The starting design is a 63-residue minibinder that lays two helices against bacterial ClpS, an adaptor of the Clp protease. All structures and binding changes described here are predictions from a computational model, not experimental observations.

Target sequence: MNYLPFSLLGSESGGQEQEAPDIDVDVLEKEQEDDEEKSPWRVILFDDDIHTFDEVIGQLIKALGCTQDHAEELTYKVHNEGKAEVYKGSFEDCFEVNGVLKEIQLVTEIKG

Starting binder: DDERRDIIRNFAEYLRRNVGTPETATPRGRRSARRIYLLMLRNYGVEPAMSRAQRRAFAWLLQ

The predicted pose of the binder on its target:
């Protein structure tokens, strides 16, 4: 469900399931554990003067599985603003995205 | 170096917020965290940037 994404998250605050995780919650599969009980994690991509736009666009498509148009939008935003958030989600997903971006040594950061 | 330290710090926060302790972590959470930690060691070369306290704090993931 979509509504929750962003009212969500805290940090551990919650109760805690982790403390006594419930299989039924996992079965719901909302990915809510990353839930939102904490602020979602983010991948920030920084501008650099080494890579061409096409290289950045291609790597964003590979990392995110997004459309060409979205990757172009992110790439221009990074260039024009010096940095941009390119992904938001669980730490596990951000780590994977960050790893793909790092394959060509893009300058990135994971923030929570 | 700053980048590696940031990844390590964020990983520690992820463990606290999403995984728990050796006594509270679910098997699934432990496996996910272990996978990430091994990738940090292998692919990001974080070990030289880790403090001794950090190495001890994460050691349970390798067991």
């Amino acid at each position: 469900m979509n509504y929750l994404p962003f009212s969500l998250l805290g940090s551990e605050s919650g109760g805690q399931e982790q403390e006594a995780p419930d299989i039924d919650v996992d079965v719901l599969e909302k990915e809510q554990e990353d839930d939102e009980e904490k602020s979602p994690w983010r991948v920030i991509l920084f501008d650099d003067d080494i890579h061409t736009f096409d290289e950045v666009i291609g790597q964003l498509i590979k990392a995110l599985g997004c459309t060409q148009d979205h990757a172009e939008e992110l790439t221009y935003k990074v260039h024009n603003e010096g940095k941009a958030e390119v992904y938001k989600g669980s730490f596990e997903d951000c780590f994977e995205v960050n790893g793909v971006l790092k394959e060509i040594q893009l300058v990135t950061e994971i923030k929570g | 170096d700053d980048e590696r330290r940031d990844i390590i710090r964020n990983f520690a926060e992820y463990l606290r917020r999403n995984v728990g302790t050796p006594e509270t972590a679910t098997p699934r959470g432990r496996r996910s965290a272990r996978r990430i930690y091994l990738l940090m060691l292998r692919n990001y070369g974080v070990e030289p940037a880790m403090s001794r306290a950090q190495r001890r704090a994460f050691a349970w993931l390798l067991q």

On the binder's first helix, Glu3 forms a salt bridge with target Lys102, while Asn10 and Arg17 hydrogen-bond to the target backbone at Ile110 and Ser39, respectively. Binder Phe11 rests against target Phe91, Glu13 against target Trp41, and Tyr14 against both. The second helix gathers Ile36, Leu39, Met40 and Tyr44 around target Phe95. Ile36 also reaches target Phe91 and Glu92, and Tyr44 hydrogen-bonds to the backbone of target Gly99.

The first candidate carries p.Asn18Asp in the binder, and predicted affinity increases sharply. Asn18, on the first helix, only grazes target Lys38 and Trp41, and the aspartate is similarly light against Trp41 and Phe91. The change adds a negative charge while keeping nearly the same shape, so electrostatics may contribute, but these contacts do not explain so large a gain. This becomes the running best.

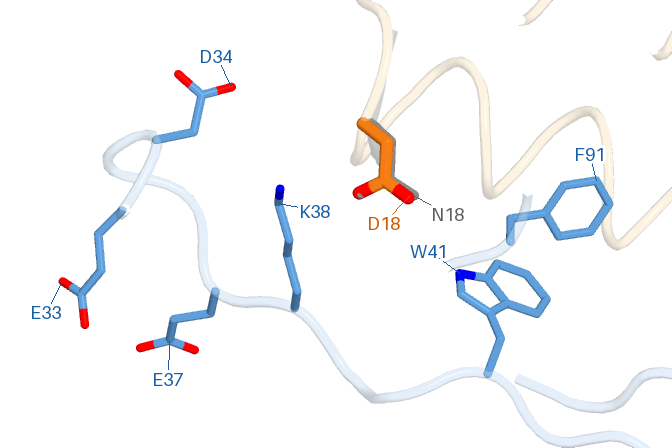
The p.Asn18Asp site with target Glu33, Asp34, Glu37, Lys38, Trp41 and Phe91, showing the old side chain in gray, the new one in orange and target residues in blue. In every panel, a dashed line is a polar contact in that particular model; the description keeps to bonds found in a majority of the models.

With p.Ile36Arg, the design is far less likely to bind, by the model. The second-helix isoleucine sits against target Phe91, Glu92 and Phe95, whereas the arginine variant cannot be placed reliably on the target. Arginine could in principle pair with Glu92, but a long, charged side chain probably fits poorly beside the two phenylalanines. Ile36 stays.

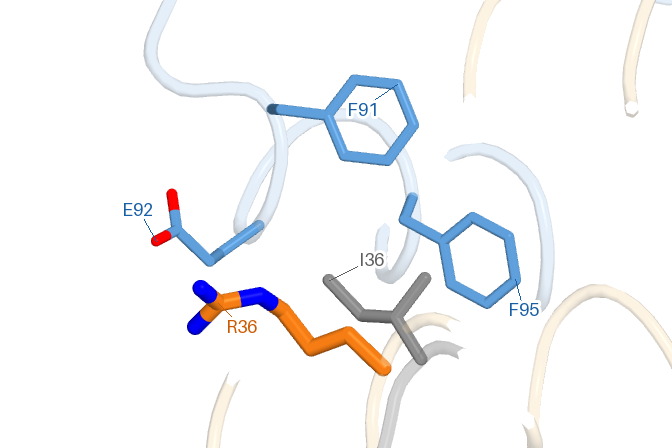
The p.Ile36Arg variant laid onto the earlier pose, with target Phe91, Glu92 and Phe95.

Next is p.Tyr14Trp, which leaves computed binding about the same. Tryptophan keeps the tyrosine's contact with target Trp41, Phe91 and Glu92 but loses the hydrogen bond to Glu92, while binder Arg17 picks up a bond to the backbone of target Ser39. A broad aromatic face seems to matter more here than the hydroxyl. The running best keeps Tyr14.

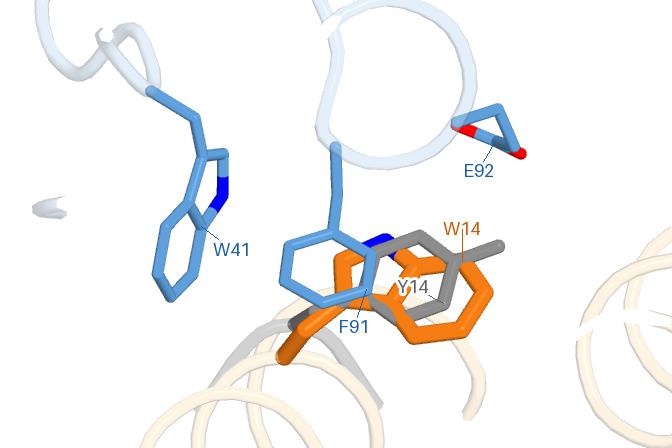
The p.Tyr14Trp site with target Trp41, Phe91 and Glu92.

At the same position, p.Tyr14Ile sends computed binding steeply down. Where tyrosine spans target Trp41, Phe91 and Glu92, isoleucine leaves the model without a dependable bound arrangement. Taken with the tryptophan result, this suggests that hydrophobicity alone is insufficient and that the site needs the reach and flat surface of a ring. The change is dropped.

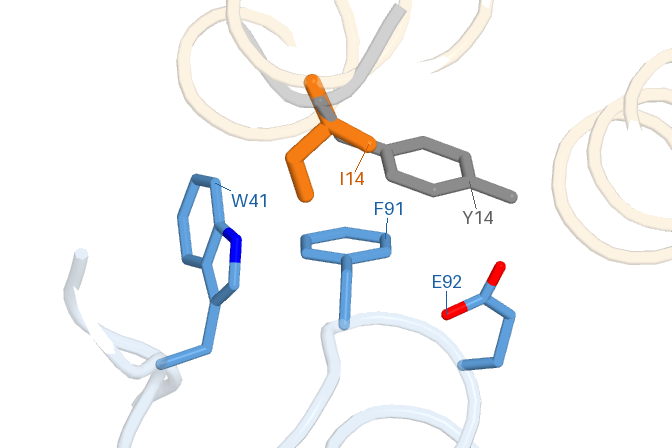
The p.Tyr14Ile variant placed on the earlier pose, beside target Trp41, Phe91 and Glu92.

For p.Leu39Phe, predicted affinity decreases greatly. Both side chains lie against target Phe95 from the second helix, so the contacts offer no clear explanation. One possibility is that the larger, more rigid ring crowds a spot already shared with binder Ile36, Met40 and Tyr44. Leucine is retained.

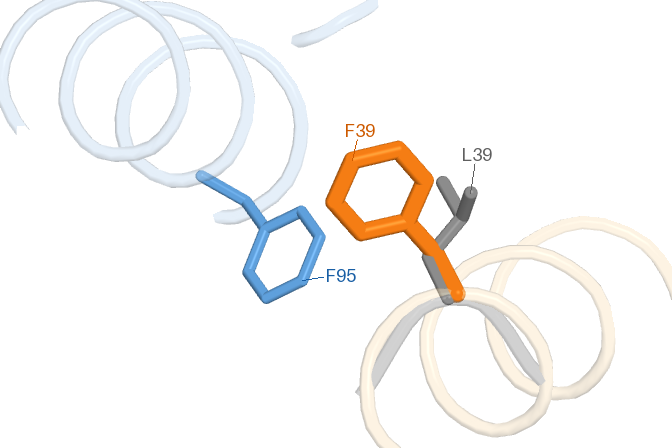
The p.Leu39Phe site and target Phe95, with the old binder laid onto the new pose.

The candidate with p.Ile7Leu is much more likely to bind, by the model. Ile7, on the first helix, only brushes target Phe95, while leucine settles against it. Elsewhere, binder Arg17 gains a hydrogen bond to the backbone of target Ser39, and binder Ser32 comes against target Glu92. Leucine has the same volume as isoleucine but branches farther from the backbone, which plausibly brings its methyl groups closer to the ring. The running best now carries p.Ile7Leu + p.Asn18Asp.

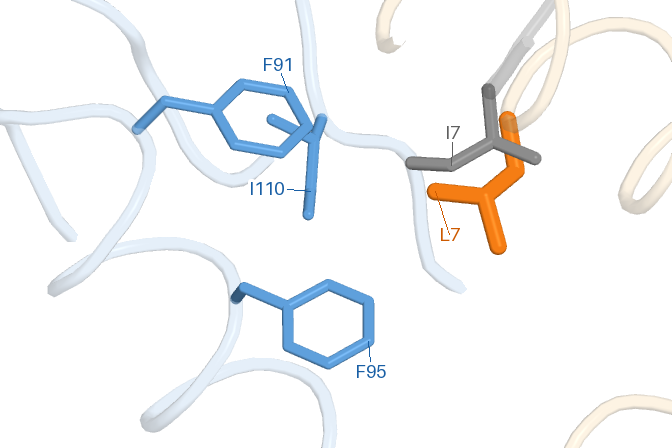
The p.Ile7Leu site with target Phe91, Phe95 and Ile110.

Applying p.Leu7Tyr to that design decreases predicted affinity. Tyrosine trades the contact with target Phe95 for a hydrogen bond to target Asn98, and binder Phe11 comes away from target Phe91. The new polar interaction apparently does not repay the lost nonpolar packing, so Leu7 remains.

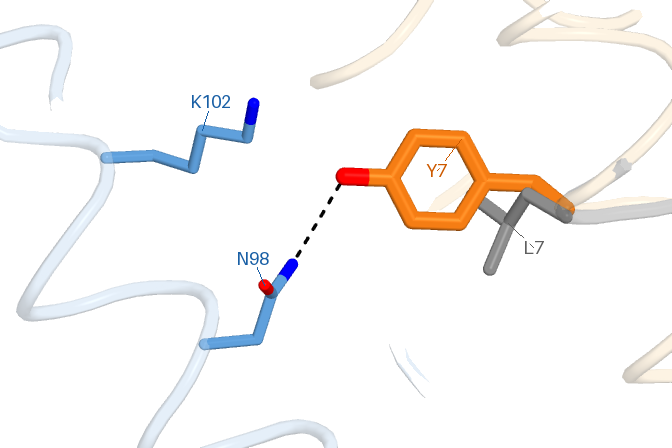
The p.Leu7Tyr site with target Asn98 and Lys102, the old binder superposed on the new pose.

Under p.Phe11Ile, computed binding goes down by a wide margin. Phenylalanine meets target Phe91 from the first helix, but isoleucine holds no lasting contact with the target. Binder Asn10 now leans on Phe91, and binder Leu7 loses target Phe95. The shorter side chain probably cannot bridge the gap, and the neighbouring packing shifts. Phe11 is kept.

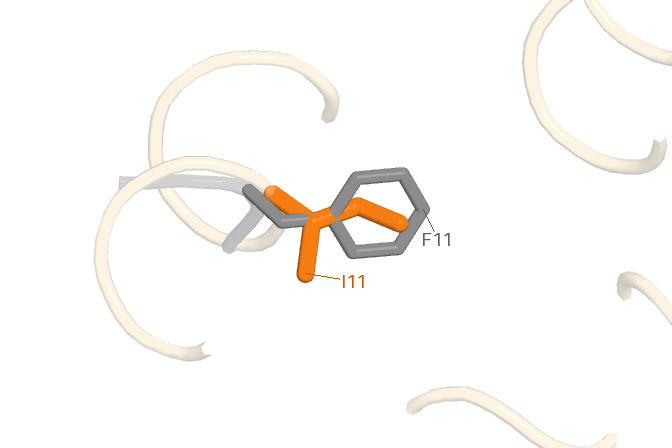
The p.Phe11Ile site, with the old binder laid onto the new pose and no target residue near enough to draw.

The change p.Glu3Asp makes the design less likely to bind, by the model. Either acid forms the salt bridge with target Lys102, but farther along the first helix Arg17 loses its bond to the backbone of target Ser39. Aspartate is one methylene shorter, so holding the bridge may pull the helix into a less favorable position. The running best keeps Glu3.

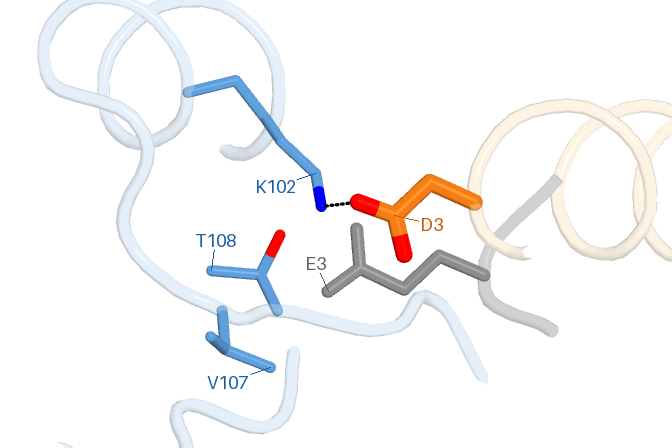
The p.Glu3Asp site with target Lys102, Val107 and Thr108.

Then comes p.Tyr44Arg, with a large decrease in predicted affinity. Tyr44 lies against target Phe95 in the running best, and with arginine the model finds no convincing way to seat the binder. Losing ring-to-ring packing is a likely cause, and a positive charge near target Lys102 could add to the cost. This change is not carried forward.

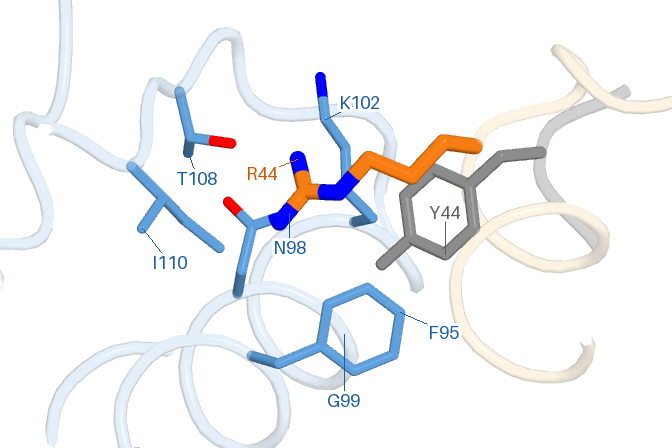
The p.Tyr44Arg variant on the earlier pose, with target Phe95, Asn98, Gly99, Lys102, Thr108 and Ile110.

With p.Asn10Ser, computed binding goes up. Asn10 touches target Trp41 and hydrogen-bonds to the backbone of target Ile110, and serine keeps only the hydrogen bond. Binder Glu3 also gains a bond to the backbone of target Thr108. The smaller side chain may let the first helix sit more comfortably along this target strand. Ser10 joins Leu7 and Asp18 in the running best.

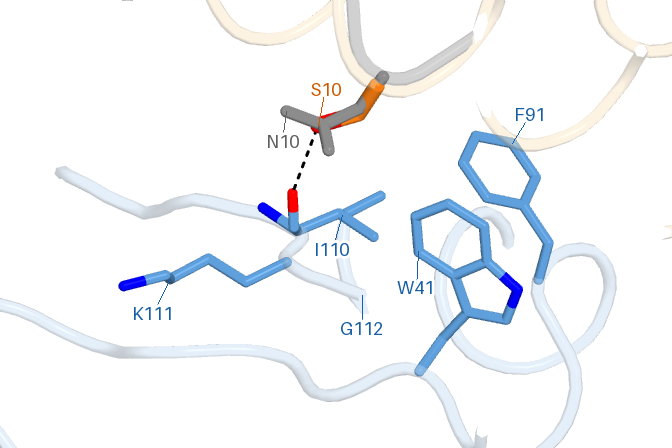
The p.Asn10Ser site with target Trp41, Phe91, Ile110, Lys111 and Gly112.

The p.Met40Gln candidate shows a decrease in predicted affinity. Glutamine still reaches target Phe95 from the second helix, as methionine does, but binder Glu3 loses its bond to the backbone of target Thr108. The two side chains are similar in length, so the likely drawback is a polar amide against a nonpolar ring. Met40 stays.

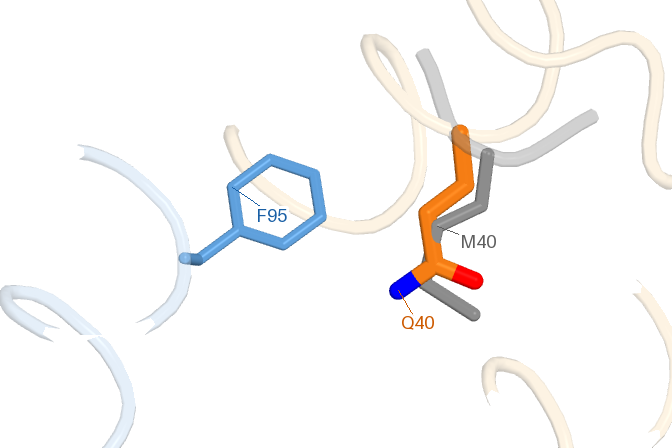
The p.Met40Gln site beside target Phe95.

After p.Ser32Arg, the design is about as likely to bind as before, by the model. Ser32, on the second helix, hardly reaches target Glu92. Arginine makes fuller contact but forms no salt bridge, and whatever it gains may be offset by the cost of restraining a long, flexible side chain. The running best is unchanged.

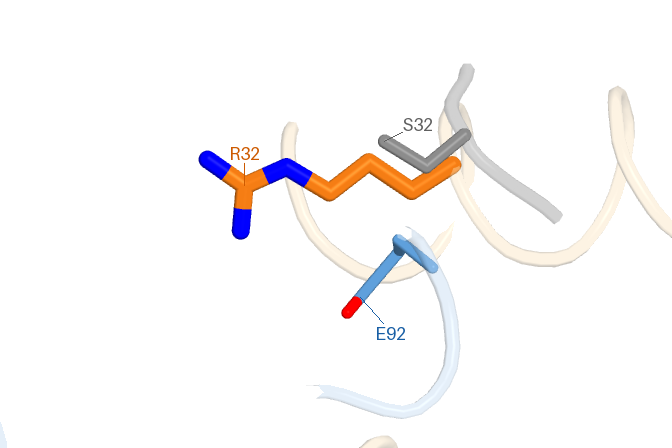
The p.Ser32Arg site beside target Glu92.

Introducing p.Tyr44Ser makes the design far less likely to bind, by the model. In the current running best, Tyr44 contacts target Phe95 and Lys102 and hydrogen-bonds to Asn98. The serine variant yields no trustworthy complex. Since neither a small hydroxyl-bearing residue nor the long arginine substitutes, the ring itself is probably important. Tyrosine is retained.

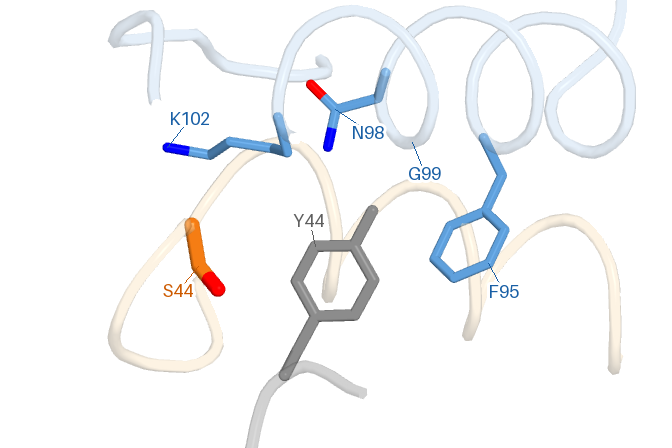
The p.Tyr44Ser variant laid onto the earlier pose, with target Phe95, Asn98, Gly99 and Lys102.

For p.Arg17Lys, predicted affinity is essentially unchanged. Arginine lies against target Trp41, whereas lysine only skims Trp41 and Gly112. That packing seems to contribute little, although both residues are positive, so the comparison says nothing about whether the charge matters. Arg17 remains.

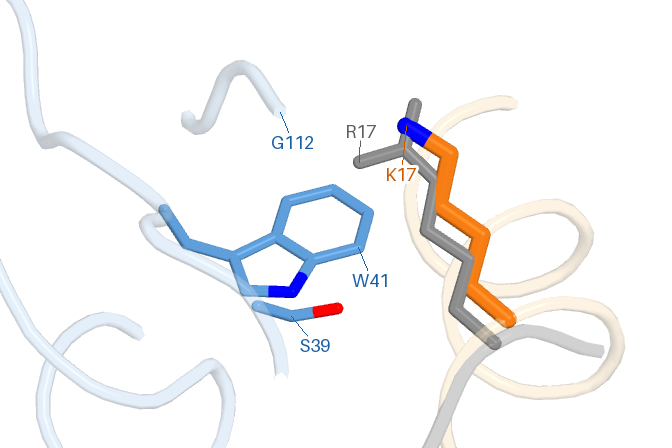
The p.Arg17Lys site with target Ser39, Trp41 and Gly112.

With p.Arg35His, computed binding holds roughly level. Arg35 forms a salt bridge from the second helix to target Glu96, and histidine has no consistent target partner. Salt bridges open to water often give little net benefit, which may be the case here. The running best keeps Arg35.

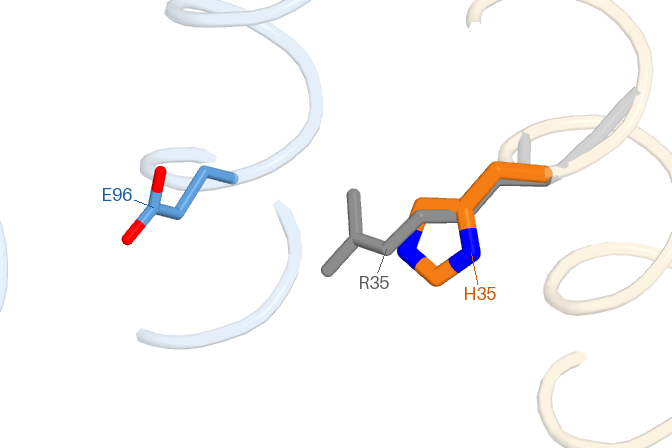
The p.Arg35His site beside target Glu96.

The change p.Ile36Thr brings computed binding down. Threonine still meets target Phe91 and Phe95 but loses the isoleucine's contact with Glu92. It has the same branching in a smaller, more polar form, so it probably covers the rings less well. Together with the arginine result, this points to a preference for a medium-sized nonpolar residue. Ile36 is kept.

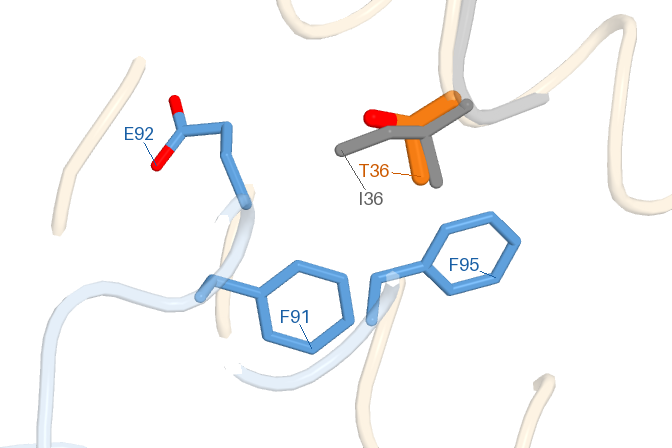
The p.Ile36Thr site with target Phe91, Glu92 and Phe95.

In the p.Leu7Ser candidate, predicted affinity decreases. Serine gives up the contact with target Phe95 without finding a stable replacement, and binder Glu3 no longer rests against target Val107. Of the residues tried at position 7, only leucine sits fully against Phe95, which suggests that shape matters along with hydrophobicity. Leu7 stays.

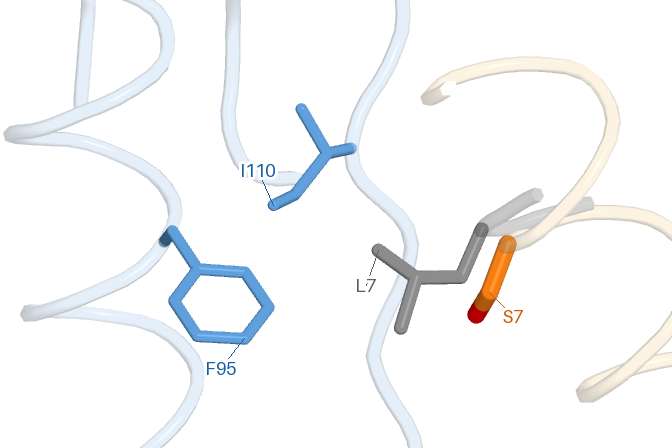
The p.Leu7Ser site with target Phe95 and Ile110.

The best design in the series is p.Ile7Leu + p.Asn10Ser + p.Asn18Asp. Its predicted affinity is far above that of the start, and its interface is modelled with confidence. In this complex, binder Asp18 hydrogen-bonds to target Trp41, although that bond is absent when the change first appears.

Final binder: DDERRDLIRSFAEYLRRDVGTPETATPRGRRSARRIYLLMLRNYGVEPAMSRAQRRAFAWLLQ

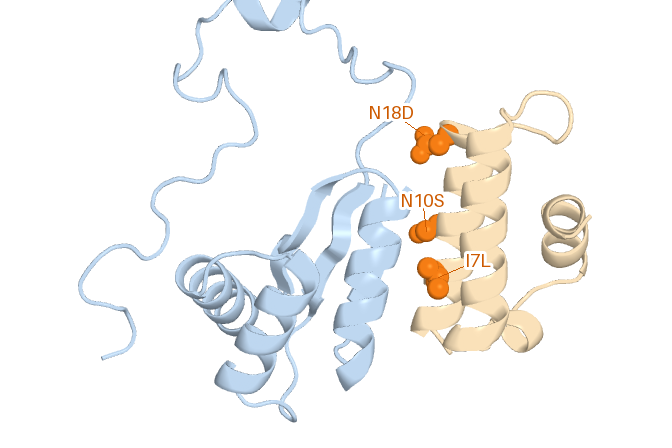
The whole final complex, with the target in pale blue, the binder in pale orange and the side chains that differ from the start as orange spheres.

Against ClpS, the predictions favor closely fitted cover for the target's aromatic residues Trp41, Phe91 and Phe95. On the binder, that means rings at positions 11, 14 and 44: phenylalanine at 11, tyrosine or tryptophan at 14, and tyrosine at 44. Around target Phe95, they favor medium-sized nonpolar side chains, namely Leu7, Ile36, Leu39 and Met40. The preferred polar residues are glutamate at 3, reaching target Lys102, serine at 10, bonding to the target backbone at Ile110, and aspartate at 18, whose benefit is less well explained. Binder positions 17, 32 and 35 each tolerate the one alternative tried.

The predictions argue against replacing the binder's interface rings with nonaromatic residues, putting polar or charged groups in place of the nonpolar ones around target Phe95, enlarging Leu7 or Leu39 to an aromatic residue, or shortening Glu3.